Mutations in a minibinder against a NigD-like protein

The target is a NigD-like C-terminal beta sandwich domain-containing protein from Bacteroidaceae.

Target sequence: MKKYILLCLFAPLLFIACSDDDYVYPNVLTEMIDLVTDNTGTATYLKSDEGVIWSIQPRAGLDGLTPDSVYRTVTMYAPVNTSQPSSLEAILYNTQIAISPIPKAKDTFKEIHTDPVAIQSIWRSGDYLNLIALAMVKDRTHEFHFIDNGITHNEDGTKTLNLTLYHNRHDDVEGFNRKVYLSVPLRTYADVLQKGDKIIFTLNTYKEGMTSRSFTY

Starting binder: MSKEEKIEFLEDIVDAIQAILDKSFDKLFEMDKNPGNYTEEEVQFVIKVFFKFQNLQNAIKEIIDEL

Predicted starting complex, target first:
Amino acid sequence: MKKYILLCLFAPLLFIACSDDDYVYPNVLTEMIDLVTDNTGTATYLKSDEGVIWSIQPRAGLDGLTPDSVYRTVTMYAPVNTSQPSSLEAILYNTQIAISPIPKAKDTFKEIHTDPVAIQSIWRSGDYLNLIALAMVKDRTHEFHFIDNGITHNEDGTKTLNLTLYHNRHDDVEGFNRKVYLSVPLRTYADVLQKGDKIIFTLNTYKEGMTSRSFTY
Amino acid sequence: MSKEEKIEFLEDIVDAIQAILDKSFDKLFEMDKNPGNYTEEEVQFVIKVFFKFQNLQNAIKEIIDEL
């Protein structure tokens, strides 16, 4: 209820702001991207799945993170014009940490939970398998992990990595949809999978029940 | 109002604005993933809305910092 009341309270401000705004806002990119911290816990650059490195222009709010770490994020940023495209600068406007745990073997979980989601998007890029899920929530924390069900050795000599989405809704009410940004890190499989191997990702969905999607490593 | 009561009030407003920013942010991500579905003008509209509310949120945070 507060969210609807507060939207109504902002209606006069939106009208005033629209009538007086001559400022041209920057074209931004909003994408899943790695946010990298320095030894002080300050975010200093972005690394895209295509390998582009963006140095982040210093600003307030980039500190307080884990030092020397990579965070999988969804980040809104604008490039600053430079003549060197391989070493670009960007202004970071917003960032959200995606859920990106390393897959764990099935037997490391006390209980397996495959509560449903809806799939908005699922795609392979860089060292990740990415999912935008819609989970029906209200007021409880939902828990997400990736279950490693092992590798199948195919008759043609390729391998198939079998993954399942762990989702525990903790008996939450199915109130409204929330976007959940998830990203499976695949770097830990570099010693066991080769280009051309397969990934099967299995998840429970509201409409179809348990379903699988196939990807190339 | 005490200083603490003023801060709590303004922090509630900052949180409410953050919920609005999150909606605009989610829309921008969806537009980036589906660029053929949107014109540049539509994208600029959502960008404008995001920055208007972010500027408002920053103004509220400045009031908190002055207390």

All structures and changes in binding here are computed predictions, unconfirmed by measurement.

1. The starting binder cannot be placed reliably on the target, so its contacts are unknown. Where does phenylalanine 29 to tyrosine, in its first helix, stand relative to this parent?

Result: Behind it in predicted binding. The mutant cannot be placed either, leaving the loss unexplained.

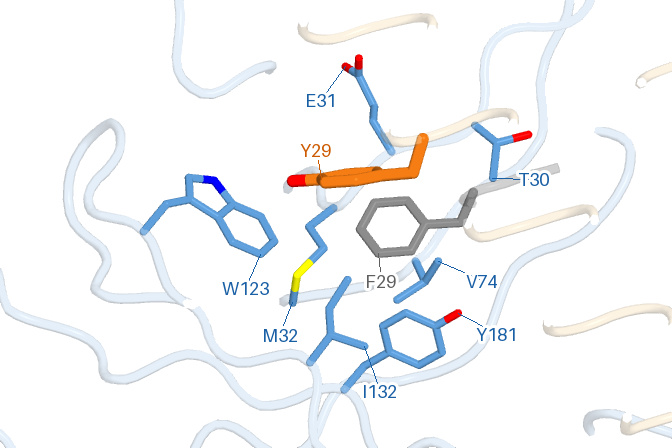
Phenylalanine 29 to tyrosine (old side chain gray, new orange), with target residues including Val74, Trp123 and Ile132 in blue. Throughout, dashed lines are the polar contacts of just the one model drawn; the description keeps to bonds found in a majority of the models.

2. Is binding enhanced by isoleucine 17 to tryptophan in the first helix, together with phenylalanine 53 to glutamine in the second?

Result: No, predicted binding is essentially unaltered. Neither new residue keeps steady contact with the target, which may be why.

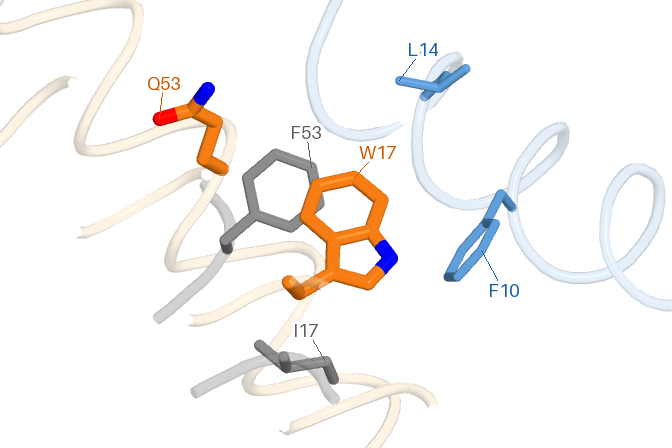
Isoleucine 17 to tryptophan and phenylalanine 53 to glutamine, with target Phe10 and Leu14.

3. In which direction does phenylalanine 53 to valine push binding?

Result: Nowhere; the prediction stays about the same. With both glutamine and valine tolerated, this position probably contributes little.

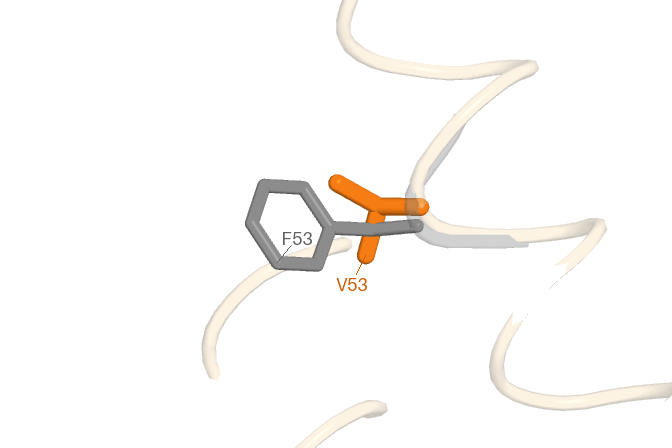
Phenylalanine 53 to valine, with the parent overlaid on the mutant's pose and no target residue nearby.

4. Does lysine 52 to arginine, in the second helix, enhance binding?

Result: No, modelled binding hardly changes. The arginine keeps the positive charge and hydrogen-bonds to target Tyr25, apparently to little benefit.

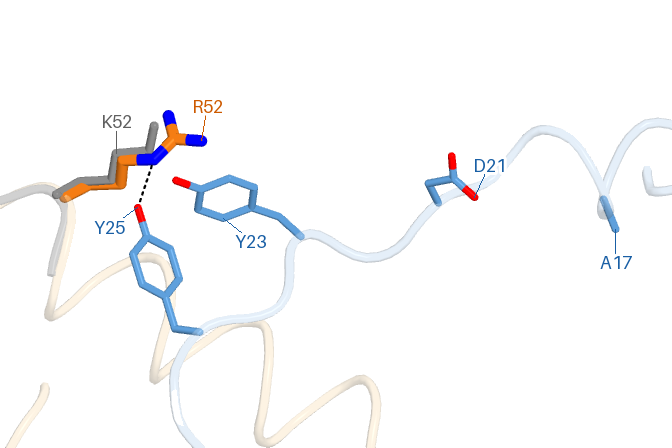
Lysine 52 to arginine, with target Asp21, Tyr23 and Tyr25.

5. Does isoleucine 47 to phenylalanine, also in the second helix, impair binding?

Result: Yes, predicted binding is impaired. The ring may be too bulky, but there is no dependable structure to show this.

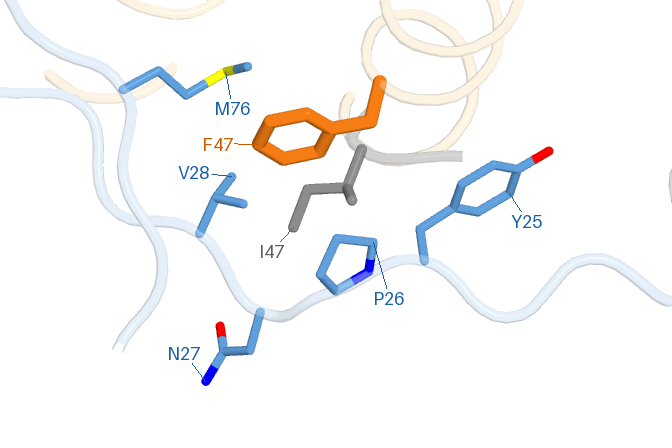
Isoleucine 47 to phenylalanine, with target Tyr25, Val28 and Met76.

6. Where does phenylalanine 29 to aspartate stand relative to the parent?

Result: Behind it in computed binding, again with uncertain placement. Tyrosine and aspartate both add polarity, so the position may prefer a purely hydrophobic side chain.

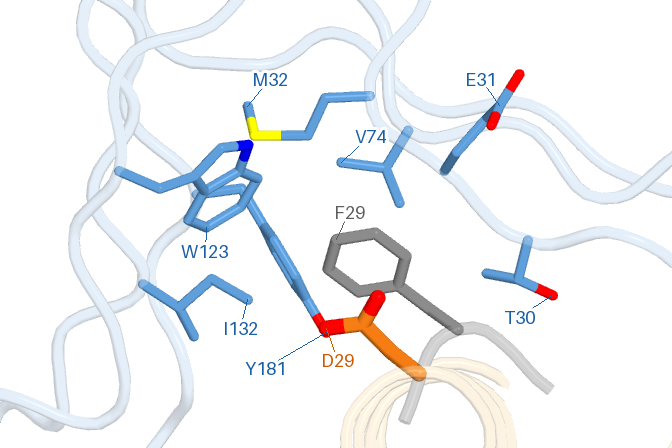
Phenylalanine 29 to aspartate, with target Glu31, Val74 and Trp123.

7. Is binding enhanced by glutamate 30 to aspartate, in the first helix?

Result: No, it is predicted to be essentially unaltered. The shorter side chain retains the negative charge and only grazes target Gln120 and Lys179.

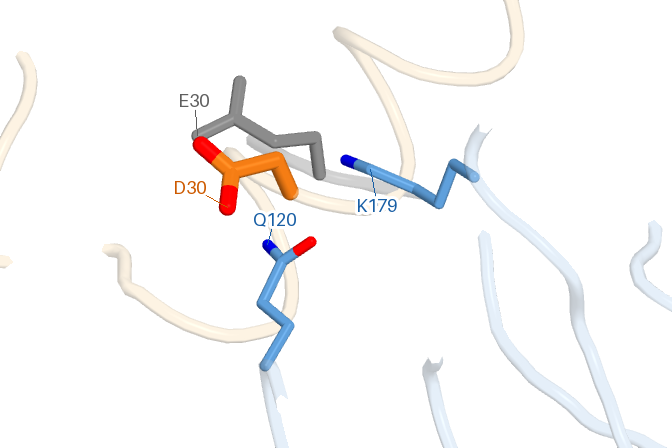
Glutamate 30 to aspartate, with target Gln120 and Lys179.

8. The parent is still the starting binder. In which direction do aspartate 32 to glycine (first helix) and valine 43 to arginine (second helix) together push binding?

Result: Upward in the prediction, and this mutant becomes the parent. Arg43 hydrogen-bonds to target Asn27 and the backbone of target Val28, while Gly32 makes no lasting contact. Arginine's long polar reach may explain the gain, though neither mutation is tested alone here.

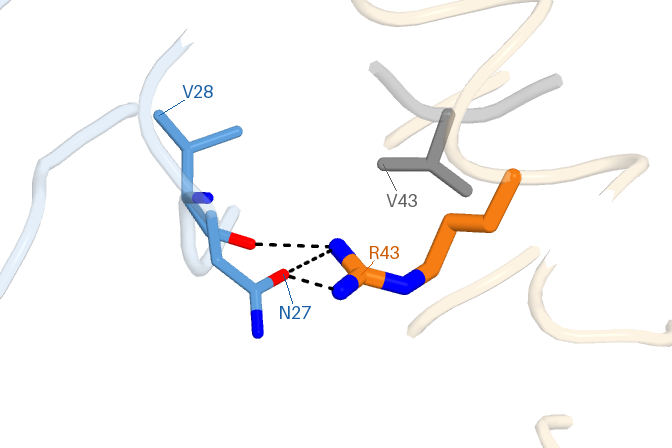
Valine 43 to arginine, with target Asn27 and Val28.

9. In the parent's second helix, Gln44 hydrogen-bonds to target Asn27, and Phe51 nestles against target Tyr25, Pro26, Val28, Met76 and Tyr93. Does glutamine 44 to arginine with phenylalanine 51 to valine enhance binding?

Result: No, it greatly reduces predicted binding, and the binder can no longer be placed reliably. Valine is probably too small for that hydrophobic patch, but Arg44 may share the blame.

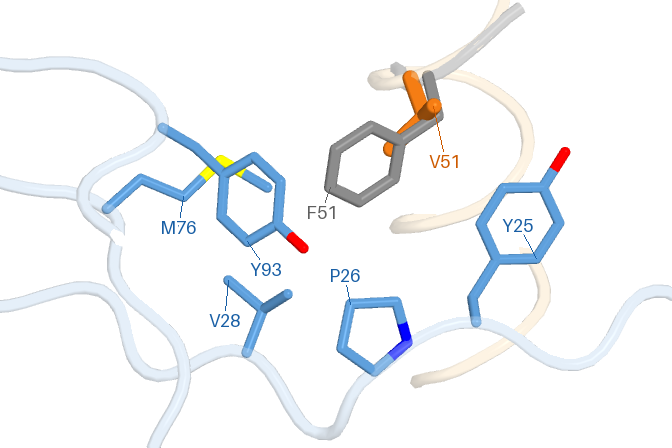
Phenylalanine 51 to valine, with target Tyr25, Pro26, Val28, Met76 and Tyr93.

10. Beside binder Phe51, Phe50 rests on target Met76 and Asn94. Does phenylalanine 50 to methionine with phenylalanine 51 to arginine impair binding?

Result: Yes, modelled binding is severely impaired, and no trustworthy complex emerges. Losing both rings and bringing a charge to a hydrophobic surface is the likely cause, though the effects cannot be separated.

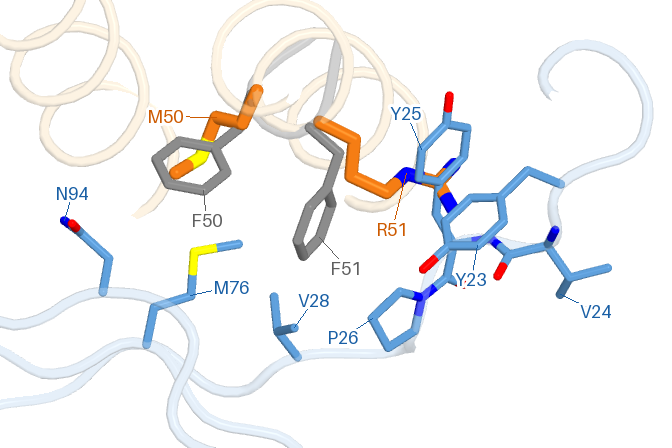
Phenylalanine 50 to methionine and phenylalanine 51 to arginine, overlaid on the parent's pose, with target Tyr25, Val28, Met76 and Asn94.

11. Gln54, in the binder's second helix, hydrogen-bonds to the backbone of target Tyr93. Where does glutamine 54 to tyrosine stand relative to the parent?

Result: Ahead in predicted binding, so it is carried forward. Tyr54 lies against target Tyr93, suggesting that aromatic packing is worth more here than the hydrogen bond. Elsewhere, binder Gln18 gains a hydrogen bond to target Asn94, and binder Ile47 and Phe50 now meet target Tyr25 and Tyr93, respectively.

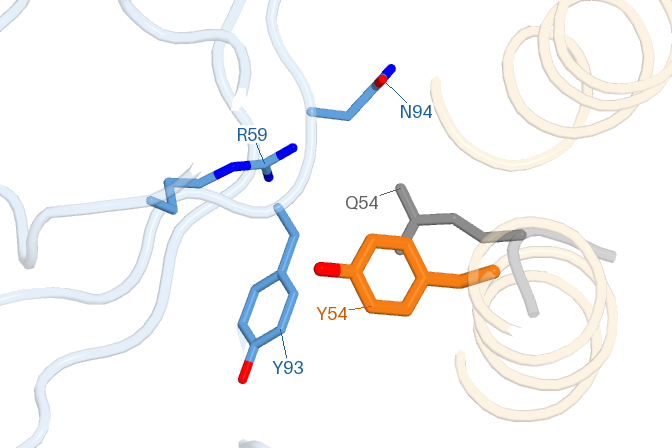
Glutamine 54 to tyrosine, with target Arg59, Tyr93 and Asn94.

12. Binder Phe51 still covers target Tyr25, Pro26, Val28, Met76 and Tyr93. Is binding enhanced by phenylalanine 51 to tyrosine?

Result: No, computed binding is essentially unaltered, and the parent stays. Tyr51 keeps most of the packing, losing target Met76 but hydrogen-bonding to the backbone of target Pro26. Binder Gln44 and Phe50 gain contacts while Gln18 and Asp26 lose some, so the changes plausibly cancel.

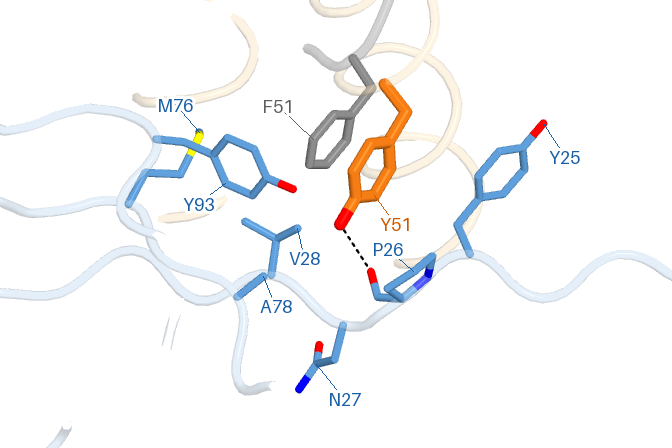
Phenylalanine 51 to tyrosine, with target Tyr25, Pro26, Met76 and Tyr93.

13. Binder Phe29 sits among target Thr30, Glu31, Met32, Val74, Trp123, Ile132 and Tyr181, all on strands. In which direction does phenylalanine 29 to leucine push binding?

Result: Downward, by prediction. Leucine does not reach target Met32 or Trp123, and binder Asp26 loses its packing against target Tyr181. Hydrophobicity alone seems insufficient without the ring's size.

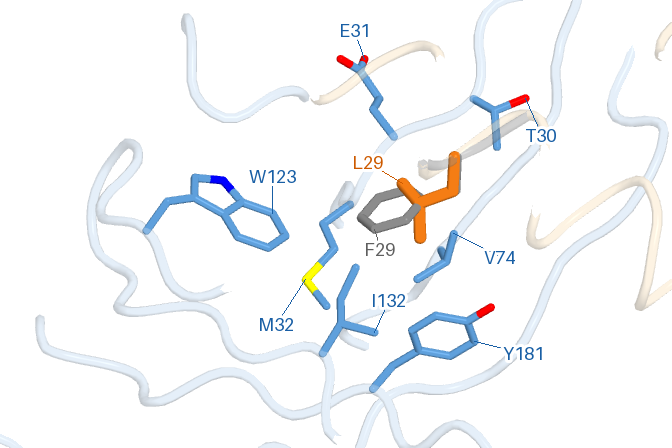
Phenylalanine 29 to leucine, with target Met32, Trp123 and Tyr181.

14. Binder Gly32 has no consistent contact with the target. Does glycine 32 to aspartate enhance binding?

Result: Yes, it greatly enhances predicted binding and gives the new parent. The restored Asp32 hydrogen-bonds to target Thr30, while binder Glu30 gains packing against target Gln120 and a salt bridge to target Lys179. Replacing flexible glycine may also steady the helix. This suggests that Arg43 supplies the gain in mutant 8.

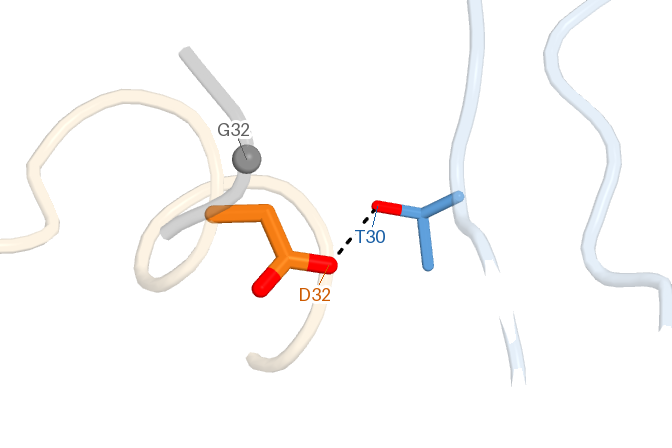
Glycine 32 to aspartate, with target Thr30.

15. In the binder's first helix, Asp22 hydrogen-bonds to target Asn94 and touches target Gln96, while Phe29 occupies its site on the strands. Does aspartate 22 to asparagine with phenylalanine 29 to leucine impair binding?

Result: Yes, predicted binding falls sharply. Asn22 hydrogen-bonds to target Gln96 instead of Asn94, and Leu29 again misses target Met32 and Trp123. Binder Glu30 loses its salt bridge and Asp26 some packing, which new contacts from Phe25 and Asp32 apparently cannot offset. Leucine is unfavorable alone in mutant 13; the share due to Asn22 is uncertain.

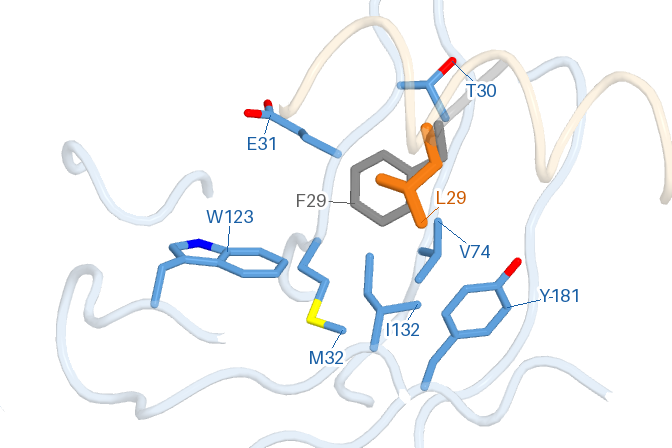
Phenylalanine 29 to leucine, with target Met32, Val74 and Trp123.

The best design is mutant 14, predicted to bind far better than the starting binder. Its net mutations are valine 43 to arginine and glutamine 54 to tyrosine.

Final binder: MSKEEKIEFLEDIVDAIQAILDKSFDKLFEMDKNPGNYTEEERQFVIKVFFKFYNLQNAIKEIIDEL

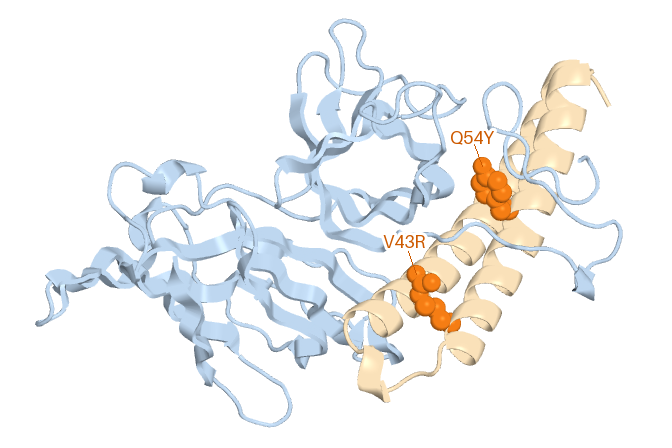
The final complex, with the target pale blue, the binder pale orange and side chains that differ from the start as orange spheres.

For this target, the predictions favor aromatic anchors on both binder helices. Position 29 prefers phenylalanine against the target's strands around Val74 and Trp123. Position 51 accepts phenylalanine or tyrosine against the target's Tyr25 to Val28 loop, with binder Phe50 and Tyr54 extending the packing over target Tyr93. Around these rings, the favored design supplies polar partners: Arg43 for the target's Val28 backbone, Asp32 for its Thr30, Glu30 for its Lys179, and Gln18 and Asp22 for its Asn94.

Binder positions 17, 52 and 53 appear tolerant of the mutations tried. The predictions disfavor smaller or more polar residues at 29, phenylalanine at 47 and glycine at 32. On the evidence of double mutants only, small or charged residues at 51 also look worth avoiding.